Side-chain chemistry at an antibody interface with a CRISPR-associated endonuclease

A surface crowded with both acidic and basic side chains poses a chemical problem, because a binder must compensate each charge that it removes from water while also covering the nonpolar groups in between. This site on a CRISPR-associated endonuclease presented such a mixture, mostly on helices and loops. Variants of an antibody Fv were compared against it, each built on the current lead, the best design up to that point. All structures and all statements about binding came from computation, and none from experiment.

Target sequence, possibly a single domain: MIKRKVTTDWIVRQIREGKAYRFYLTSDWQKVRDAKKAKEHYECERCRAVGKYSPCEAVHHKLYLKVRPDLALDINNLECLCKDCHYKEHHKYEPKKLKDEFAERW

Starting Fv: VH: QVQLVQSGAEVKKPGASVKVSCKAFGYTSTSSLMHWVRQAPGQGLEWVGWITMEEGLTNYAQKFQGRVTMTRDTSISTAYMELSRLRSDDTAVYYCARDSRSSPGLAIWGQGTMVTVSS VL: DIQMTQSPSSVSASVGDRVTIACRASEYIFKNLNWYQQRPGKAPQLLIYAADKLQSGVPSRFSGSGSGTDFTLTINSLQPEDFATYYCQQIKDLPLTFGGGTKLEIK

Co-folded model of the target and the binder:
């Protein structure tokens, strides 16, 4: 756990150095993450929106850390996701085949 | 209600620099980020980068890295964008714009500053 | 970089018509998409944020839909003031990128 004051400046510097993971090790993050989980009753918000229930696996920034570092600790910028919904976010770097398929189908 | 007022139009020669200002007036319930977006005549919108108004940290689109410098002066609520080594394809209207804290879109825009680069 | 593709590039329509504009992202962006209207000689104005949420002061004839990679802006019952250029924008990752625009013209 990193026990430092989390500021927008510090976050931006961590991202520039390829060390964004350090933000998620801070006590400030862990506190707001746990508050968000409790606020949402430990449920995936995307599943709940379509009438389904899945447990919250991860807390995700609605506006990504690099896009809005000033909202990094804003609970309203957080979203609880289940394993499947969180998995979709990790596939943003899928291979060229996906891009070629979109280009062919337009 | 926030208003963004930009400096006037500029005509520059290739190789010169230009510095555009953007002054904020009114209530400041917007985010701490100031964005810069440009639009070449008859073309679409292109994001240049942002600056944090509180700490002055920046993120630039890669194509502008090394030529653009964004600064701010918090005492007069003003952001600046300087673009160096100007080329003819830098001719565009340059906008400053801000996100809202309550929504993720660029809700507030300056009126735009036309920068013309010609020999 | 996330590329945003708008279609059509232009559309002619009459007052009272229903118009649909498409926007596609080159990768998954969930609902991190905004729509802007730009009238000639003016700065862009935010219409829709988070794919489907109407910005304050925007008429209810505007609506947005979509999630993931495919998004739609719909204008019901076109009014004379709606003839403008429309841009989508992704905000999932930097650099922020806009679609190429759709010019809506009077038929």
């Amino acid at each position: 756990m990193i026990k430092r004051k989390v500021t927008t400046d510090w976050i931006v510097r961590q991202i520039r150095e390829g060390k964004a993971y350090r933000f998620y090790l801070t006590s400030d993050w862990q506190k707001v993450r746990d508050a968000k989980k409790a606020k949402e009753h430990y449920e995936c918000e995307r599943c709940r929106a379509v009438g389904k229930y899945s447990p919250c696996e991860a807390v995700h920034h609605k506006l990504y850390l690099k896009v809005r570092p000033d909202l990094a600790l804003d609970i309203n910028n957080l979203e609880c996701l289940c394993k499947d919904c969180h998995y979709k976010e990790h596939h943003k770097y899928e291979p060229k085949k996906l891009k070629d398929e979109f280009a062919e189908r337009w | 209600q926030v208003q963004l007022v930009q400096s006037g139009a500029e005509v520059k020669k290739p190789g010169a620099s230009v510095k555009v200002s953007c002054k904020a007036f009114g209530y400041t319930s917007t985010s701490s980020l100031m964005h810069w977006v440009r639009q070449a005549p008859g073309q679409g919108l292109e994001w240049v980068g942002w600056i944090t108004m509180e700490e002055g940290l920046t993120n630039y689109a890669q194509k502008f890295q090394g030529r653009v410098t964004m600064t701010r002066d918090t005492s007069i609520s003003t952001a600046y964008m300087e673009l160096s080594r100007l080329r003819s394809d830098d001719t565009a209207v340059y906008y400053c714009a801000r996100d809202s804290r309550s929504s993720p879109g660029l809700a507030i825009w300056g009126q735009g500053t036309m920068v013309t680069v010609s020999s | 970089d996330i590329q945003m593709t708008q279609s059509p590039s232009s559309v002619s329509a009459s007052v009272g018509d229903r118009v649909t504009i498409a926007c596609r992202a080159s990768e998954y962006i969930f609902k991190n998409l905004n729509w802007y209207q730009q009238r000639p000689g003016k700065a862009p104005q935010l219409l829709i944020y988070a794919a489907d949420k109407l910005q304050s002061g925007v008429p209810s004839r505007f609506s947005g839909s979509g999630s993931g990679t495919d998004f739609t802006l719909t204008i019901n019952s076109l009014q004379p003031e709606d003839f403008a250029t429309y841009y989508c924008q992704q905000i999932k990752d930097l650099p922020l990128t806009f679609g190429g625009g759709t010019k809506l013209e009077i038929k």

Residues are numbered sequentially along each chain. Antibody residues carry the prefix VH or VL, and residues without a prefix belong to the target.

1. VH T58D replaced a CDR-H2 threonine that hydrogen-bonded to Arg16 through both backbone and side chain. The substitution was predicted to be tolerated, with no real change, and the starting design remained the current lead. Aspartate kept the backbone bond and formed a salt bridge with Arg16, whose benefit may have been offset by the cost of desolvating a carboxylate.

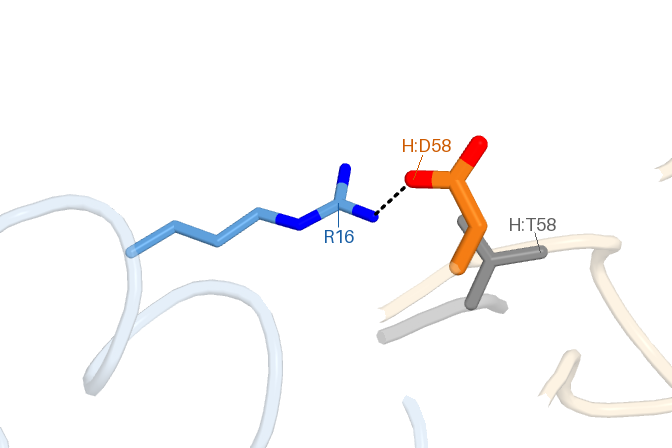
VH T58D beside Arg16, with the old side chain in gray, the new one in orange and the target residue in blue. Only one of the repeated predictions is pictured each time, with dashes for its possible hydrogen bonds; the text follows the consensus of the predictions, so the two can differ.

2. VL F30Q/L94Y altered a CDR-L1 phenylalanine lying against Arg46 and a CDR-L3 leucine touching Lys66 and Val67. Computed binding went down sharply. The complex could not be modelled reliably, so neither substitution could be singled out.

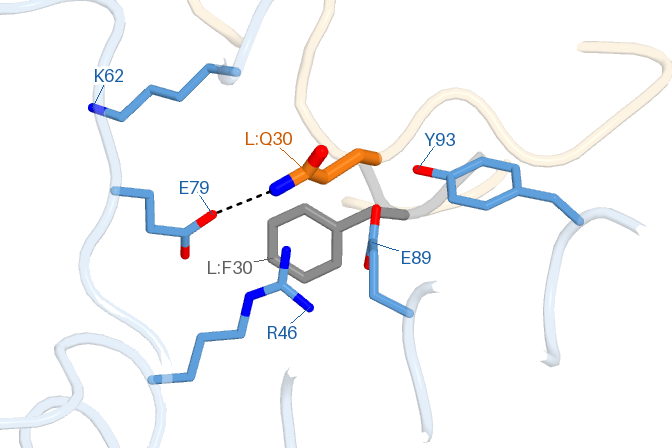
VL F30Q with Arg46, Lys62, Glu79, Glu89 and Tyr93.

3. VH E55S/VL L94Q exchanged a CDR-H2 glutamate resting on Asp9, along with the same leucine beside Lys66 and Val67. The result was a large predicted loss. No dependable binding geometry emerged. The recurrence of VL Leu94 cast suspicion on the removal of its aliphatic contact, without isolating it.

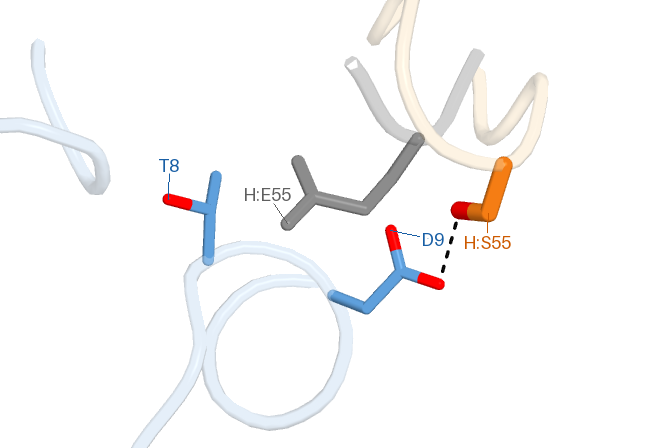
VH E55S with Thr8 and Asp9.

4. VH S31T added a methyl group to a CDR-H1 serine that only grazed Arg68 and Asp70. Predicted affinity was essentially unchanged, and the variant was not retained. Threonine merely brushed Asp70, as would be expected of a peripheral position.

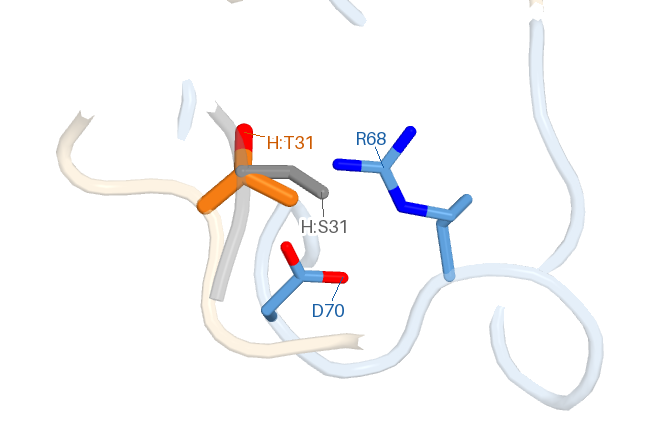
VH S31T with Arg68 and Asp70.

5. VL D93W/L96V changed two CDR-L3 residues, an aspartate salt-bridged to Lys66 and a leucine in marginal contact with Val67. The pair was predicted to be severely damaging. The Fv could not be placed with confidence. Trading an ion pair for a bulky indole was a plausible cause, although the valine may have contributed.

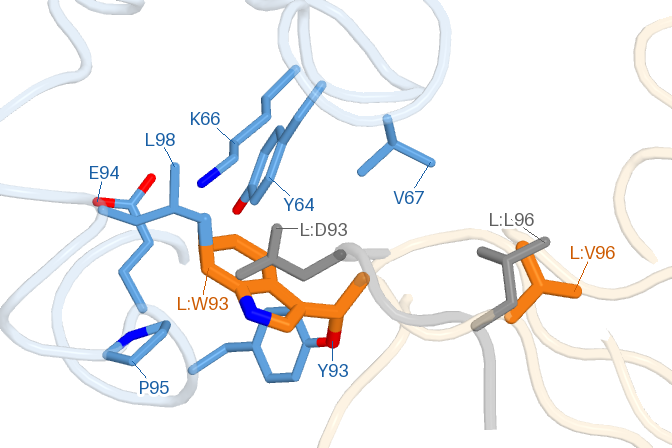
VL D93W/L96V amid target residues including Tyr64, Lys66 and Val67.

6. VH E54G removed a CDR-H2 glutamate side chain that had no consistent target contact. Computed binding went up, and this variant became the current lead. Glycine lay just within reach of Asp9, and VH Ser31 gained a backbone hydrogen bond to Thr8. Meanwhile, VH Asp99 lost its packing against Arg68, and VL Tyr28 its hydrogen bond to Arg46. Relief of repulsion near Asp9, or greater freedom in the loop, could have accounted for the gain.

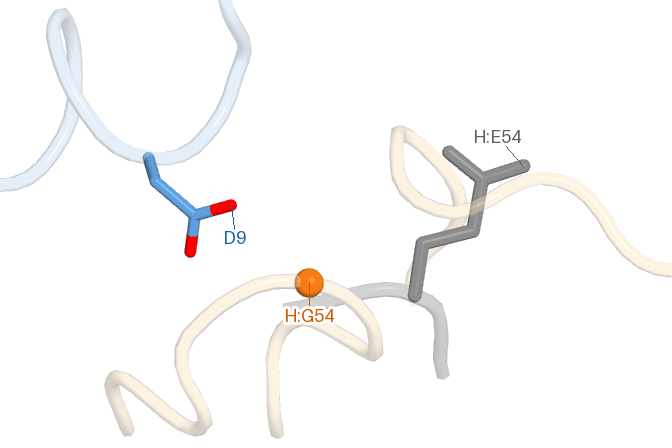
VH E54G with Asp9.

7. VL K92R exchanged one basic residue for another at a CDR-L3 position that leaned on Tyr64. Predicted affinity rose greatly, and the substitution was carried forward. Arginine kept that packing, hydrogen-bonded to Tyr64 and formed a salt bridge with Glu89. In addition, VL Tyr28 gained a hydrogen bond to Glu89 and contact with the target's Lys92, while VL Phe30 reached Lys62. The broad guanidinium group probably engaged two partners more readily than the lysine amine could.

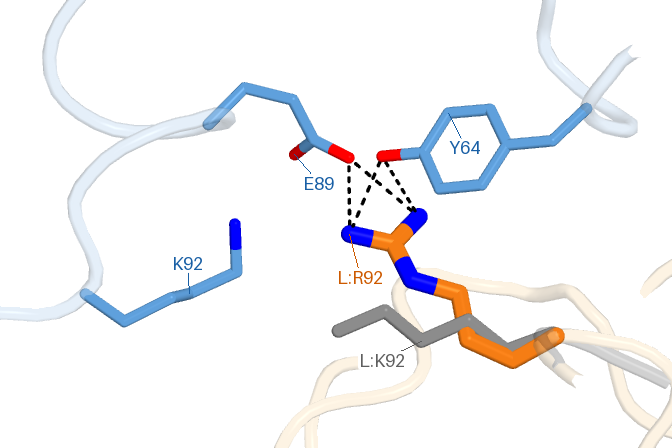
VL K92R with the target's Tyr64, Glu89 and Lys92.

8. VL L94E placed a carboxylate where leucine had contacted Lys66 and Val67. The variant was far inferior by the score. Glutamate formed a salt bridge with Lys66 but left Val67, and CDR-L1 lost contacts with Glu89 and Lys62. In keeping with variants 2 and 3, this position appeared to need nonpolar contact with Val67, for which an ion pair was a poor exchange.

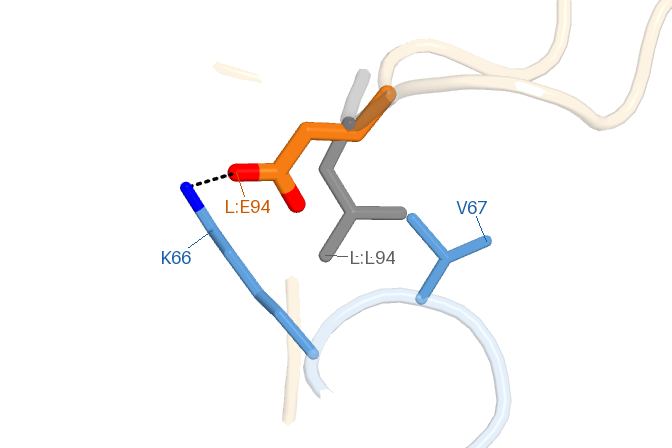
VL L94E with Lys66 and Val67.

9. VH T52K put a long cationic side chain in place of a CDR-H2 threonine hydrogen-bonded to Asp9. Predicted affinity fell steeply. No reliable structure was obtained, but lysine may have been too long for the space despite its complementary charge.

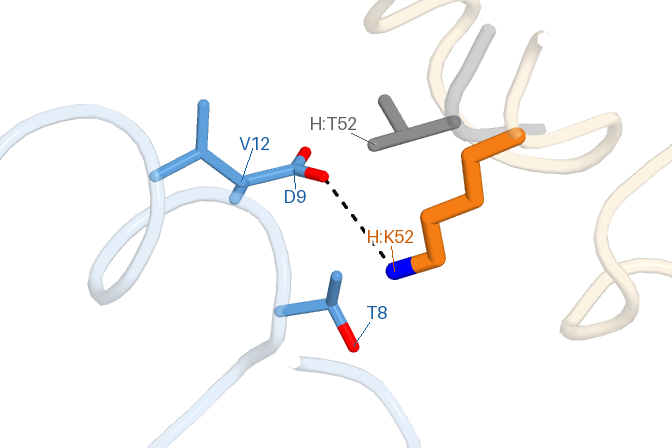
VH T52K with Thr8, Asp9 and Val12.

10. VH T52D replaced the same partner of Asp9 with a short acidic residue. A large predicted loss followed. The binding geometry was again uncertain, so the likely explanation, a hydroxyl donor exchanged for a repelling charge, remained an inference.

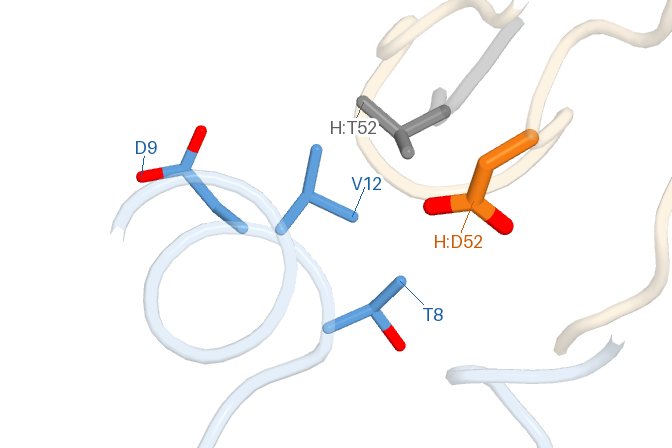
VH T52D with Thr8, Asp9 and Val12.

11. VH D99T/VL Q55E altered a CDR-H3 aspartate that paired with Arg68 while lying near Asp70, and a CDR-L2 glutamine without steady target contact. Computed binding went down. Threonine hydrogen-bonded to Arg68 and packed against it, VL Glu55 found no partner, and VL Leu94 lost contact with Lys66. Removal of the salt bridge seemed the likelier cause, although it was not tested alone.

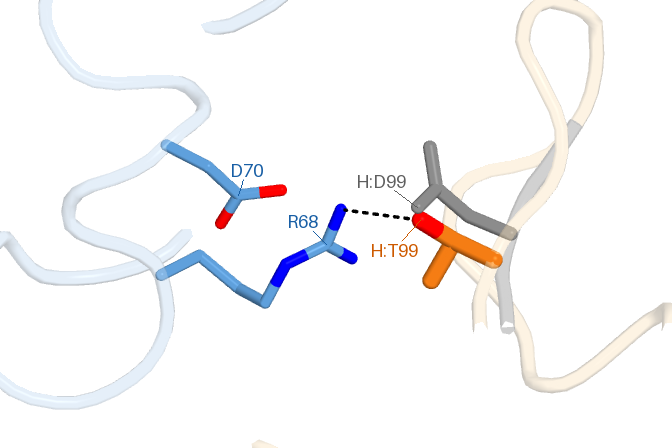
VH D99T with Arg68 and Asp70.

12. VL Y28N replaced a CDR-L1 tyrosine that hydrogen-bonded to Glu89 and lay against both that residue and the target's Lys92. The substitution was predicted to be highly damaging. Asparagine only skimmed Lys92 and Tyr93, and VL Phe30 exchanged its contact with Lys62 for one with Glu89. The small amide apparently lacked the reach and surface of the phenol.

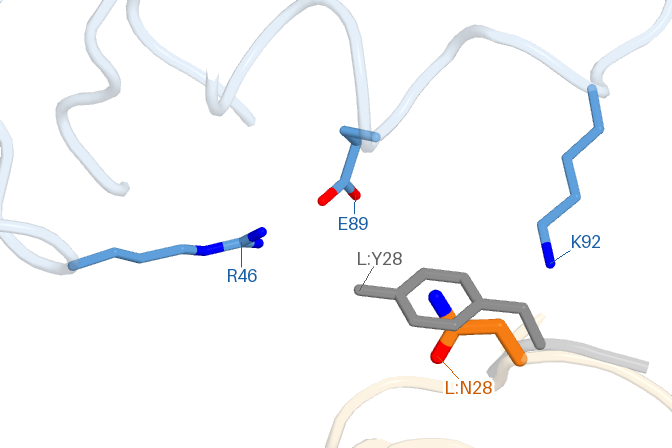
VL Y28N with the target's Arg46, Glu89 and Lys92.

13. VL Y28H/I91K changed that same partner of Glu89 together with a CDR-L3 isoleucine touching Leu63. The variant was inferior by the score. Histidine rested on Tyr93 instead of Glu89, while lysine contacted Leu63, Val67 and Arg68, bringing two positive charges together. Either the lost hydrogen bond or this repulsion could have outweighed the added packing.

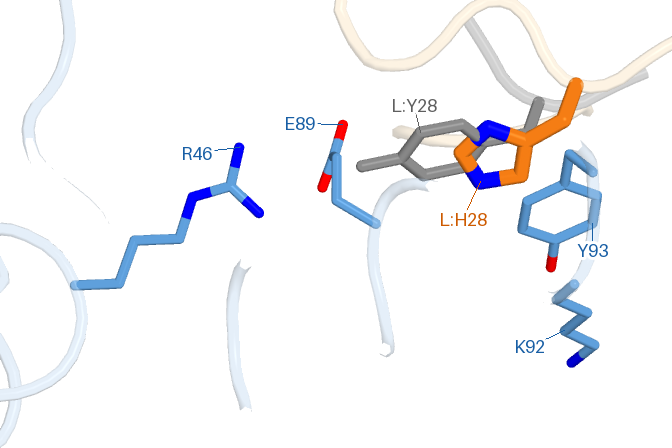
VL Y28H with the target's Arg46, Glu89, Lys92 and Tyr93.

14. VL Y28H was next made alone, again replacing the tyrosine bonded to Glu89. Predicted affinity fell. Histidine once more settled on Tyr93, VL Phe30 moved from Arg46 and Lys62 to Glu89 and Tyr93, and VL Arg92 lost its salt bridge with Glu89. Histidine thus sufficed for a predicted loss, suggesting that tyrosine helped to organize the neighboring contacts.

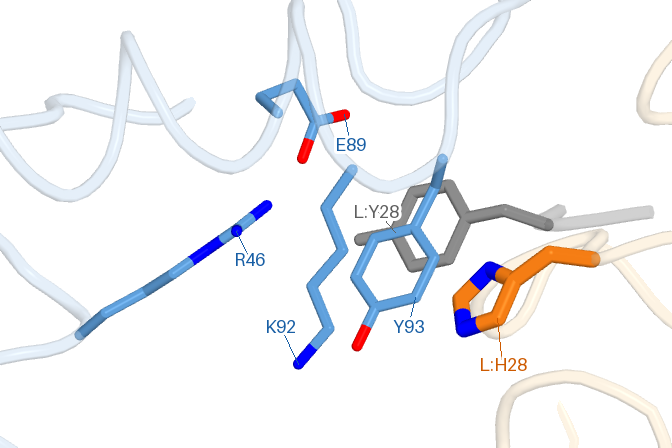
VL Y28H near the target's Arg46, Glu89, Lys92 and Tyr93.

15. VH G54S/P104W changed the glycine at the edge of Asp9 and a CDR-H3 proline that touched Leu63 and made a backbone hydrogen bond to Arg68. The pair was predicted to be advantageous and entered the current lead. Serine hydrogen-bonded to Asp9, and tryptophan spread across Lys62, Leu63, Leu71, Asn76 and Asn77. VH Ser100 gained a backbone bond to Arg68 and VH Arg101 engaged Asp70 and Leu71, although VH Leu33 left Asp70 and VH Glu55 lost a backbone bond to Asp9. Both burial of the indole and the new hydroxyl may have helped, but their shares could not be separated.

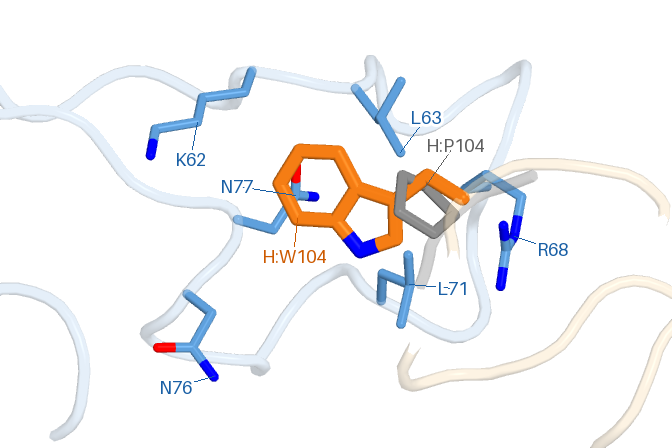
VH P104W with Lys62, Leu63, Arg68, Leu71, Asn76 and Asn77.

16. VH T52H introduced an imidazole where threonine both touched and hydrogen-bonded to Asp9. Computed binding went far down. Histidine lay against Thr8 and Val12 instead, and CDR-H2 lost the packing of VH Trp50 on Val12, that of VH Leu57 on Asp9, and the backbone bond from VH Thr58 to Arg16. Taken with variants 9 and 10, this suggested a confined position suited to a small hydrogen-bond donor.

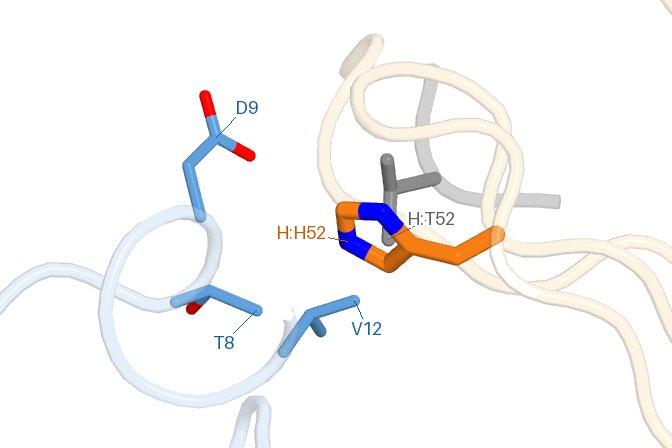
VH T52H with Thr8, Asp9 and Val12.

17. VH S54R/VL Y28T replaced the serine bonded to Asp9 and the tyrosine bonded to Glu89, whose ring now also touched Tyr93 and Glu94. The outcome was a predicted loss. Arginine scarcely met Asp9, threonine retained only Tyr93, and the salt bridge from VL Arg92 to Glu89 disappeared. The resemblance to variant 14 implicated the missing tyrosine, without excluding a cost from VH Arg54.

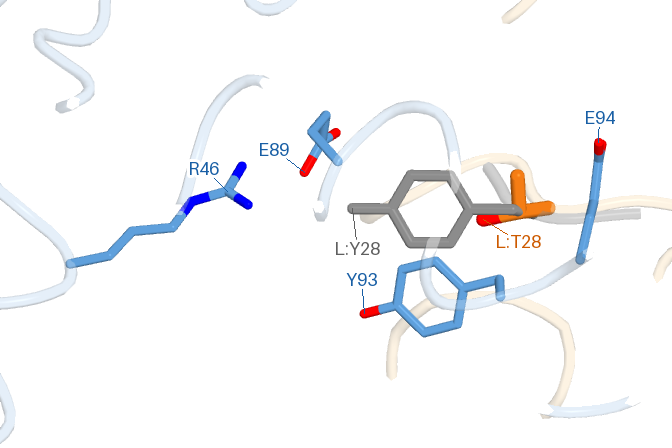
VL Y28T with Arg46, Glu89, Tyr93 and Glu94.

18. VH S100G removed the side chain of a CDR-H3 serine that made a backbone hydrogen bond to Arg68. The variant was about level by the score and was not adopted. Glycine made only glancing contact with Arg68, and VH Arg101 lost its interactions with Asp70, Leu71 and Asp74. The contacts did not explain why these losses cost so little.

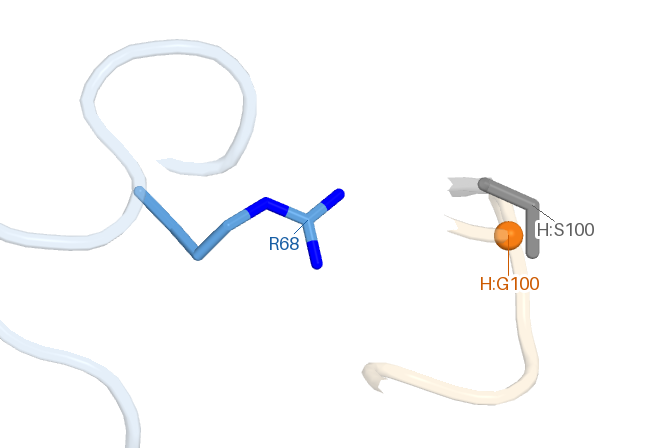
VH S100G with Arg68.

The best design overall was variant 15, which differed from the start by VH E54S/P104W and VL K92R. It was far superior to the starting Fv by the score, and its interface was modelled with confidence.

Final Fv: VH: QVQLVQSGAEVKKPGASVKVSCKAFGYTSTSSLMHWVRQAPGQGLEWVGWITMSEGLTNYAQKFQGRVTMTRDTSISTAYMELSRLRSDDTAVYYCARDSRSSWGLAIWGQGTMVTVSS VL: DIQMTQSPSSVSASVGDRVTIACRASEYIFKNLNWYQQRPGKAPQLLIYAADKLQSGVPSRFSGSGSGTDFTLTINSLQPEDFATYYCQQIRDLPLTFGGGTKLEIK

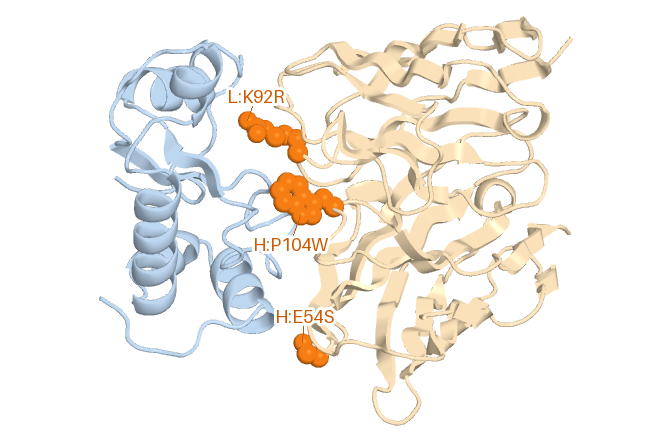
The whole final complex, with the target in pale blue, the Fv in pale orange and the side chains that differ from the start as orange spheres.

Taken together, the predictions favored a binder that matched shape as closely as charge. In the light chain, they favored VL Arg92 bridging Tyr64 and Glu89, the phenol of VL Tyr28 reaching Glu89, and the aliphatic VL Leu94 covering Val67. In the heavy chain, they favored small, uncharged residues near Asp9, namely threonine at VH 52 and serine or glycine at VH 54. Paired substitutions gave less direct support for a broad aromatic at VH 104, nonpolar residues at VL 30 and VL 91, and aspartates at VH 99 and VL 93 opposite Arg68 and Lys66, respectively. VH 31, VH 58 and VH 100 each tolerated the one substitution tried. The predictions argued against bulky or charged side chains at VH 52, smaller replacements for VL Tyr28, and polar residues at VL 94, even one that offered a new salt bridge.